Q: The target is the DUF2533 domain-containing protein from Bacillus sp. V5-8f, with this sequence: MSVHKDLIKHANKQHRTYKQFEALDEQRERYIDEAVSLCQQDKPFTTDKINEVTDKINLLATLRVVPSRKHVTPEMIKEYVNKFSSK

The starting nanobody, numbered sequentially rather than by an antibody scheme, is: QVQLVESGGGLVQPGGSLRLSCAASGFISRYAIMYWVRQAPGKGPEWLSHMLLINGSKKYTDSVKGRFTISRDNAKNTLYLQMNSLKPDDTAVYYCVADLGFSTDTDYWGQGTQVTVSS

A: All structures and effects on binding discussed here are computed, not measured.

Q: The first mutant is L52V. The binder's Leu52, in CDR2, rests against the target's Lys83 and Phe84. What does shortening it do?

A: The swap is computed to be neutral, so the parent sequence stays. Valine keeps both contacts. Elsewhere, the binder's Tyr35 and His50 gain hydrogen bonds to target Lys83, while its Tyr31 and Ile54 lose nonpolar contacts. These changes may cancel.

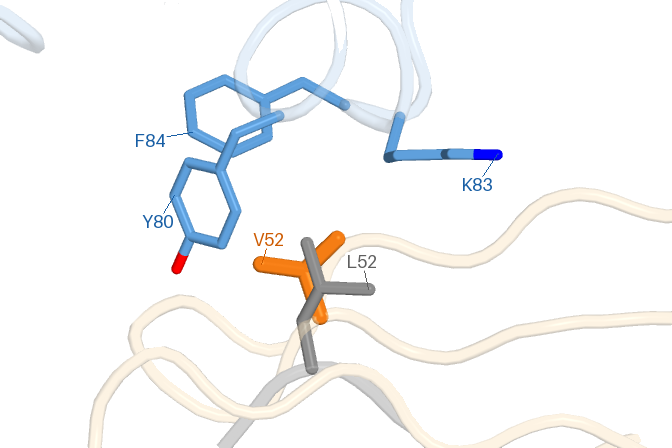
L52V beside target Tyr80, Lys83 and Phe84, with the old side chain gray, the new one orange and target residues blue. Here and below, any dashes link polar atoms that lie close in one sampled model; the text goes by what most predictions agree on, which may be fewer bonds.

Q: In CDR3, Asp105 forms a salt bridge with the target's Lys70. How does D105Y fare?

A: It makes no appreciable difference to predicted binding and is not kept. Tyrosine lies against Lys70, and contact with the lysine's hydrocarbon stem may compensate for the lost charge pair.

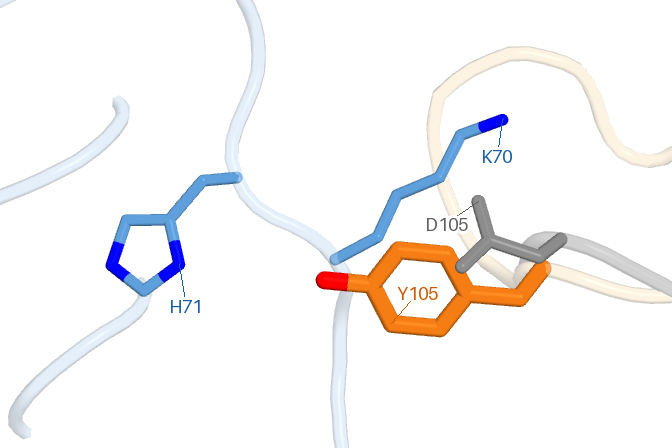
D105Y with target Lys70 and His71.

Q: Tyr31, in CDR1, touches the target's Ile32, Asp33, Val36 and Tyr80 and hydrogen-bonds to Asp33. What about Y31R?

A: This mutant is computed to be unfavorable and is dropped. Arginine forms salt bridges with target Glu29 and Asp33 and a hydrogen bond to the Glu29 backbone, but no longer reaches Val36. A flexible, charged chain may suit this partly nonpolar site less well than a ring does.

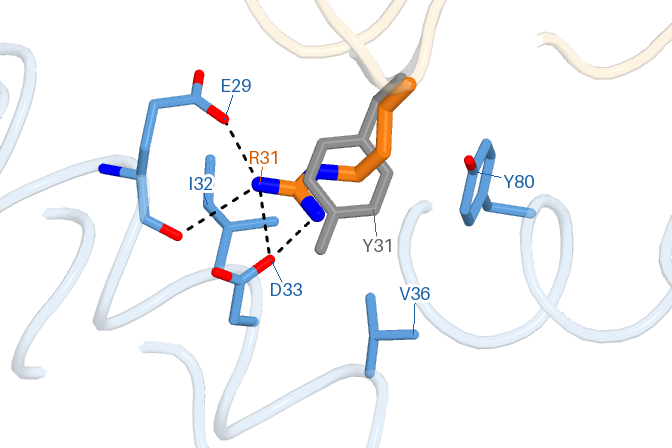
Y31R with target Glu29, Ile32, Asp33, Val36 and Tyr80.

Q: Ser103, in CDR3, sits against the target's Arg69 and makes a backbone-to-backbone hydrogen bond with Lys70. What happens with S103Q?

A: The swap is computed to be favorable, and this mutant becomes the parent sequence. Glutamine has the same partners, so the contacts do not explain the gain. Its longer side chain might cover more of Arg69.

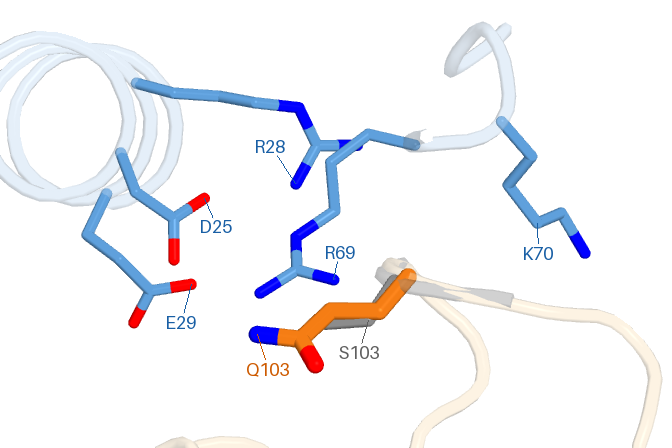
S103Q with target Asp25, Arg28, Glu29, Arg69 and Lys70.

Q: Next is Y31H. The binder's tyrosine still touches target Ile32, Val36 and Tyr80 and hydrogen-bonds to Asp33. How does histidine compare?

A: Histidine is computed to be favorable and is carried forward. It hydrogen-bonds to both Glu29 and Asp33 on the target, keeps the Ile32 and Tyr80 contacts, and adds a backbone hydrogen bond to Tyr80. The binder's Arg30 also gains a salt bridge with target Glu26, and Leu52 reaches Tyr80. Like arginine, histidine gives up Val36, so that loss alone cannot explain arginine's result. A compact polar ring probably serves both the acidic and the nonpolar neighbors.

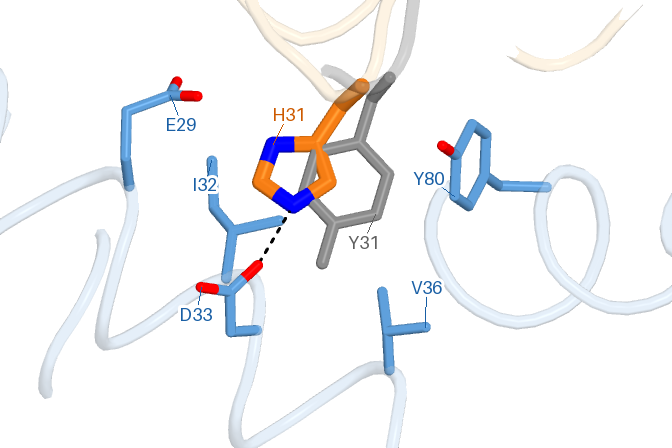
Y31H with target Glu29, Ile32, Asp33, Val36 and Tyr80.

Q: Ile54, in CDR2, contacts the target's Phe84. What does I54W do?

A: The computed effect is neutral, leaving the parent sequence unchanged. Tryptophan spreads across target Asp33, Val36, Tyr80 and Phe84, yet the wider coverage brings no predicted gain, for reasons the contacts do not reveal.

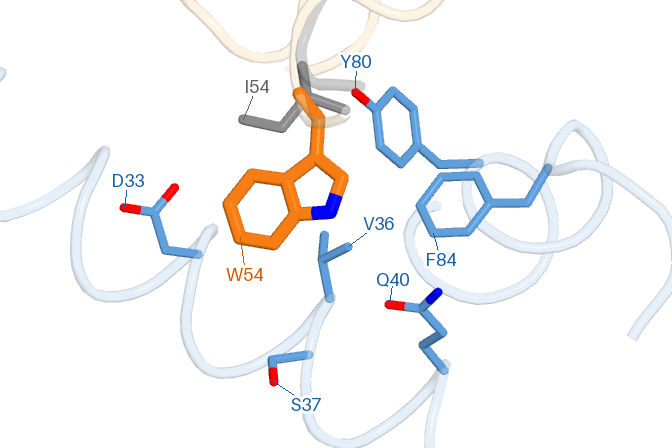
I54W with target Asp33, Val36, Ser37, Gln40, Tyr80 and Phe84.

Q: D105G removes the binder side chain that pairs with target Lys70. What is the result?

A: Removing it is computed to be unfavorable, so aspartate stays. Glycine hardly meets Lys70, and the binder's Gly101 loses its backbone hydrogen bond to that residue. Since tyrosine is tolerated, the position seems to need a side chain that engages the lysine, whether charged or not. Glycine may also loosen the loop.

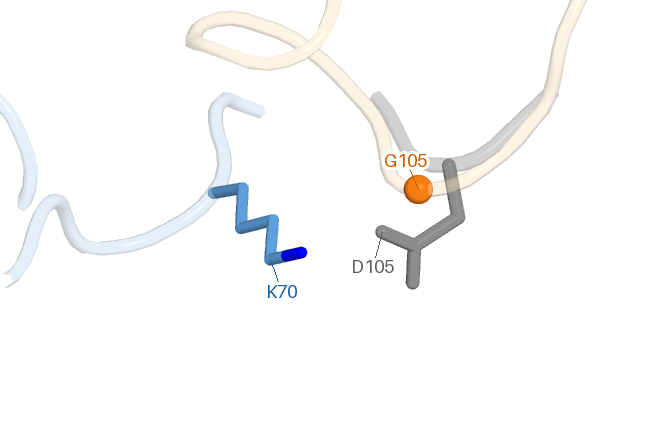
D105G with target Lys70.

Q: Now L52F+S57A, both in CDR2. Leu52 touches target Tyr80, Lys83 and Phe84, while Ser57 touches Phe84 and hydrogen-bonds to its backbone. How does the pair do?

A: Together they are computed to be unfavorable and are set aside. Phenylalanine keeps leucine's partners, alanine has no lasting target contact, and the binder's Ile33 loses touch with Lys83. Crowding at 52 or the missing hydrogen bond could be responsible; this mutant cannot separate them.

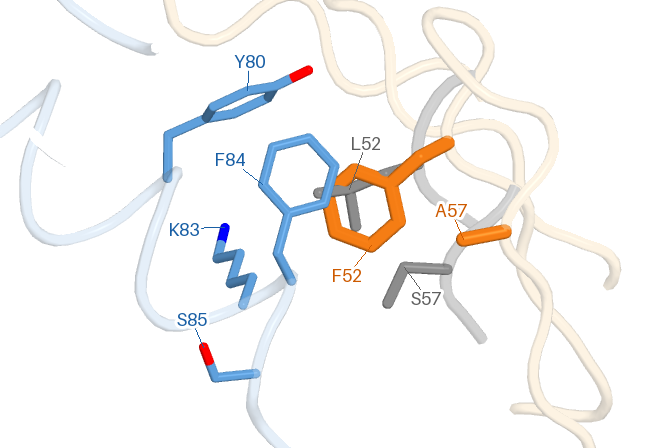
L52F+S57A with target Tyr80, Lys83, Phe84 and Ser85.

Q: The binder's Ile33, in CDR1, lies against target Tyr80 and Lys83, and Ser57 has its hydrogen bond and contact with Phe84. What about I33Y+S57Y?

A: This mutant is computed to be strongly unfavorable and is discarded. Tyr33 hydrogen-bonds to target Lys83 but leaves Tyr80. Tyr57 touches Phe84 and Ser86, without the backbone hydrogen bond. Two added rings may be too much bulk for this stretch of the target.

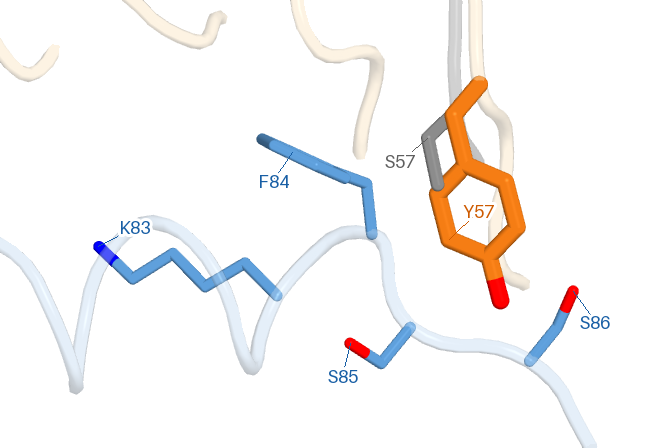
S57Y with target Lys83, Phe84, Ser85 and Ser86.

Q: And I33Y alone, replacing the isoleucine that touches target Tyr80 and Lys83?

A: It too is computed to be unfavorable, though less so, and is not kept. Tyrosine retains only Lys83, and a few new contacts elsewhere do not compensate. Isoleucine's shape apparently fits better here, and the milder penalty suggests that Tyr57 adds its own cost in the double mutant.

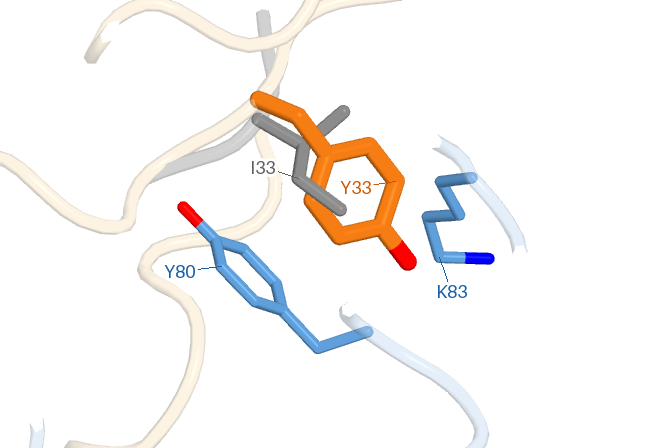
I33Y with target Tyr80 and Lys83.

Q: In S57M+K59G, the serine bonded to target Phe84 changes along with CDR2's Lys59, which only grazes the target's C-terminal end. What follows?

A: Predicted binding is about level, and neither swap is retained. Methionine touches Phe84 without the hydrogen bond, glycine only brushes target Lys87, and the binder's Leu52 loses Tyr80. Neither serine's hydrogen bond nor the lysine side chain appears essential.

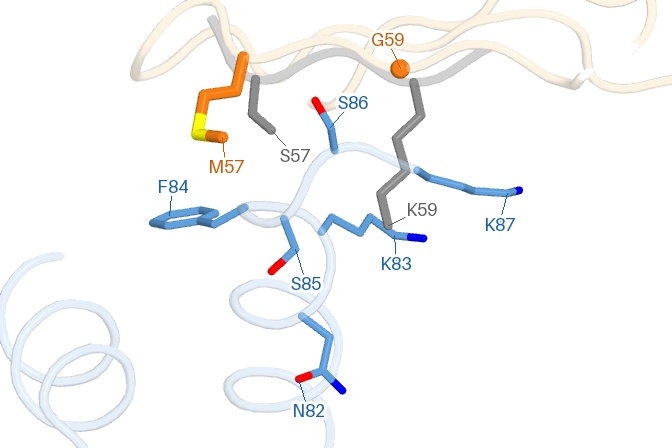
S57M+K59G with target Asn82, Lys83, Phe84, Ser85, Ser86 and Lys87.

Q: K59E reverses the charge of that binder lysine, which skims target Asn82, Lys83 and Ser85 through Lys87. Does it matter?

A: The reversal is computed to be neutral, so lysine remains. Glutamate forms no persistent contact despite the target lysines nearby. The position is probably too peripheral for its charge to count.

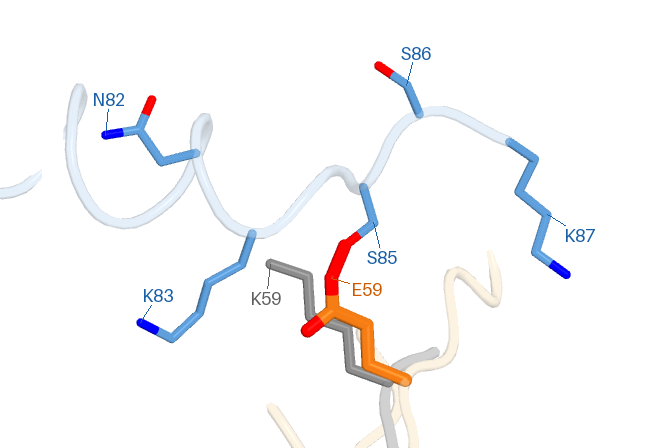
K59E with target Asn82, Lys83, Ser85, Ser86 and Lys87.

Q: What about L52V+I54W? The parent's Leu52 touches target Tyr80, Lys83 and Phe84, and its Ile54 touches Phe84.

A: The combination is computed to be favorable and becomes the parent sequence. Valine keeps all three partners. Tryptophan covers target Val36, Ser37, Tyr80 and Phe84 and now hydrogen-bonds to Asp33, while the binder's His50 gains contact with Lys83. Each swap is neutral alone, although L52V was assessed in the starting sequence. The smaller valine may give tryptophan room to settle.

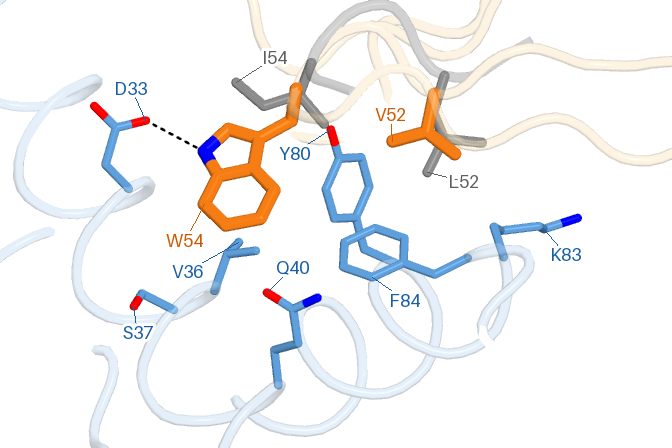
L52V+I54W with target Asp33, Val36, Ser37, Gln40, Tyr80, Lys83 and Phe84.

Q: In this parent sequence, Ser57 touches target Phe84 without a hydrogen bond. How does S57A fare?

A: The calculation shows no real change, and serine stays. Alanine keeps the Phe84 contact, so the hydroxyl seems dispensable. That points toward phenylalanine as the problem in L52F+S57A, though the parent sequences differ.

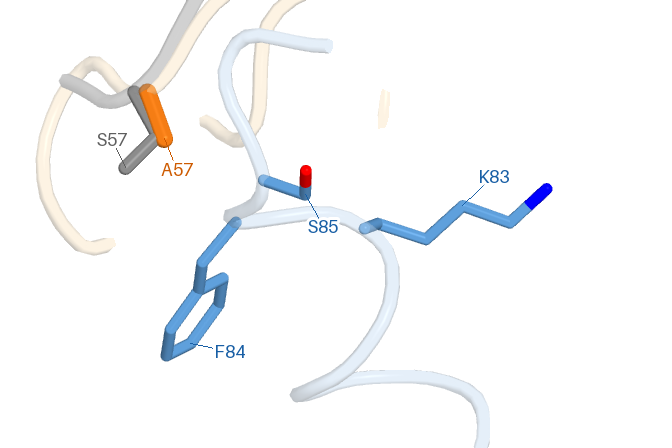
S57A with target Lys83, Phe84 and Ser85.

Q: What does I33W do to the binder position that lies against target Tyr80 and Lys83?

A: Tryptophan is computed to be strongly unfavorable here and is rejected. It touches both residues, but the binder's Trp54 loses its Asp33 hydrogen bond and Tyr80 contact, and Ser29 loses a hydrogen bond to target Glu29. As with tyrosine, a large ring probably fits poorly, here disturbing its neighbors.

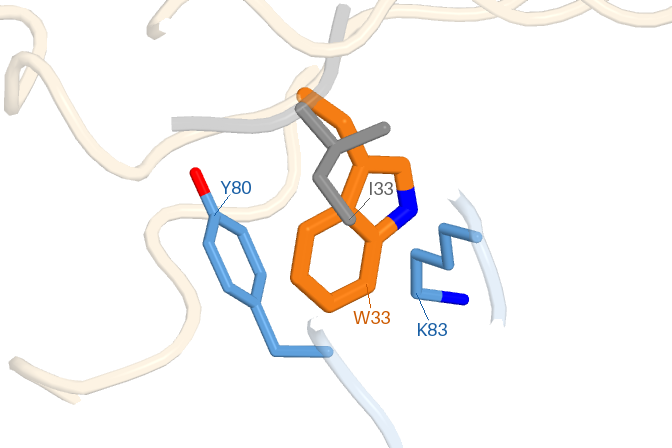
I33W with target Tyr80 and Lys83.

Q: Arg30, in CDR1, forms salt bridges with target Glu26 and Asp33 and touches Glu29. Val52 sits against target Tyr80, Lys83 and Phe84. What comes of R30V+V52K?

A: A strongly unfavorable effect is computed, and the parent sequence stands. Val30 only grazes Glu29, and Lys52 hardly meets Lys83. The binder's His50 and Ser57 also lose contacts. Removing salt bridges and placing a positive charge beside a target lysine could both hurt, but their shares are unknown.

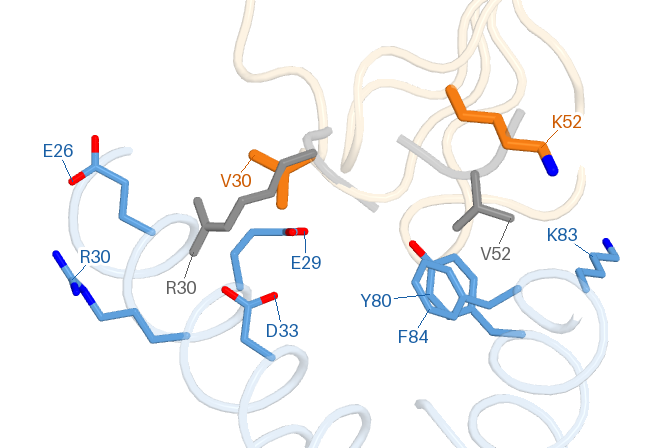
R30V+V52K with target Glu26, Glu29, Arg30, Asp33, Tyr80, Lys83 and Phe84.

Q: Which design is best overall?

A: The one carrying Y31H+L52V+I54W+S103Q, which is computed to be far more favorable than the start and has a confidently predicted interface: QVQLVESGGGLVQPGGSLRLSCAASGFISRHAIMYWVRQAPGKGPEWLSHMVLWNGSKKYTDSVKGRFTISRDNAKNTLYLQMNSLKPDDTAVYYCVADLGFQTDTDYWGQGTQVTVSS

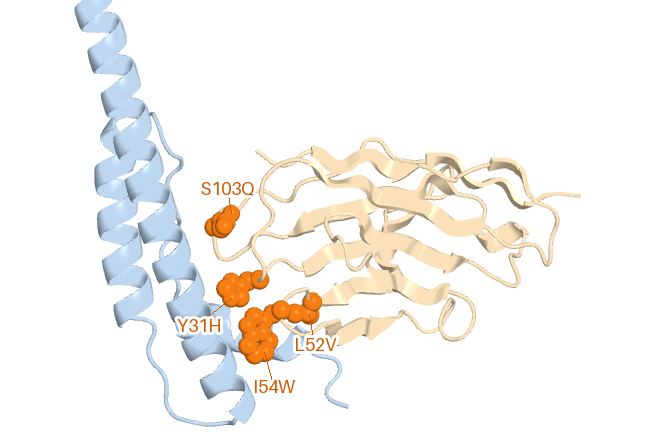
The final complex, with the target pale blue, the binder pale orange and the side chains that differ from the start as orange spheres.

Q: What does this target want from a binder?

A: The predictions favor polar partners for the target's helical acidic patch of Glu26, Glu29 and Asp33. Binder Arg30 supplies salt bridges, while position 31 does best with histidine and worse with arginine.

Against target Tyr80, Lys83 and Phe84, they favor modest aliphatic side chains, Ile33 and Val52, paired with a broad Trp54 that extends to Val36. Binder Tyr35 and His50 add hydrogen bonds to Lys83.

In CDR3, Phe102 lies against target Ile32, Val72, Met76, Ile77 and Tyr80, although no mutant tests it. Along the target's Arg69 and Lys70 loop, the predictions favor glutamine at 103 and a side chain at 105 that engages the lysine.

Binder positions 57 and 59 look fairly tolerant. The predictions argue against large aromatics at 33 and glycine at 105. Less certainly, since these appear only in double mutants, they also disfavor phenylalanine or lysine at 52, tyrosine at 57 and giving up Arg30.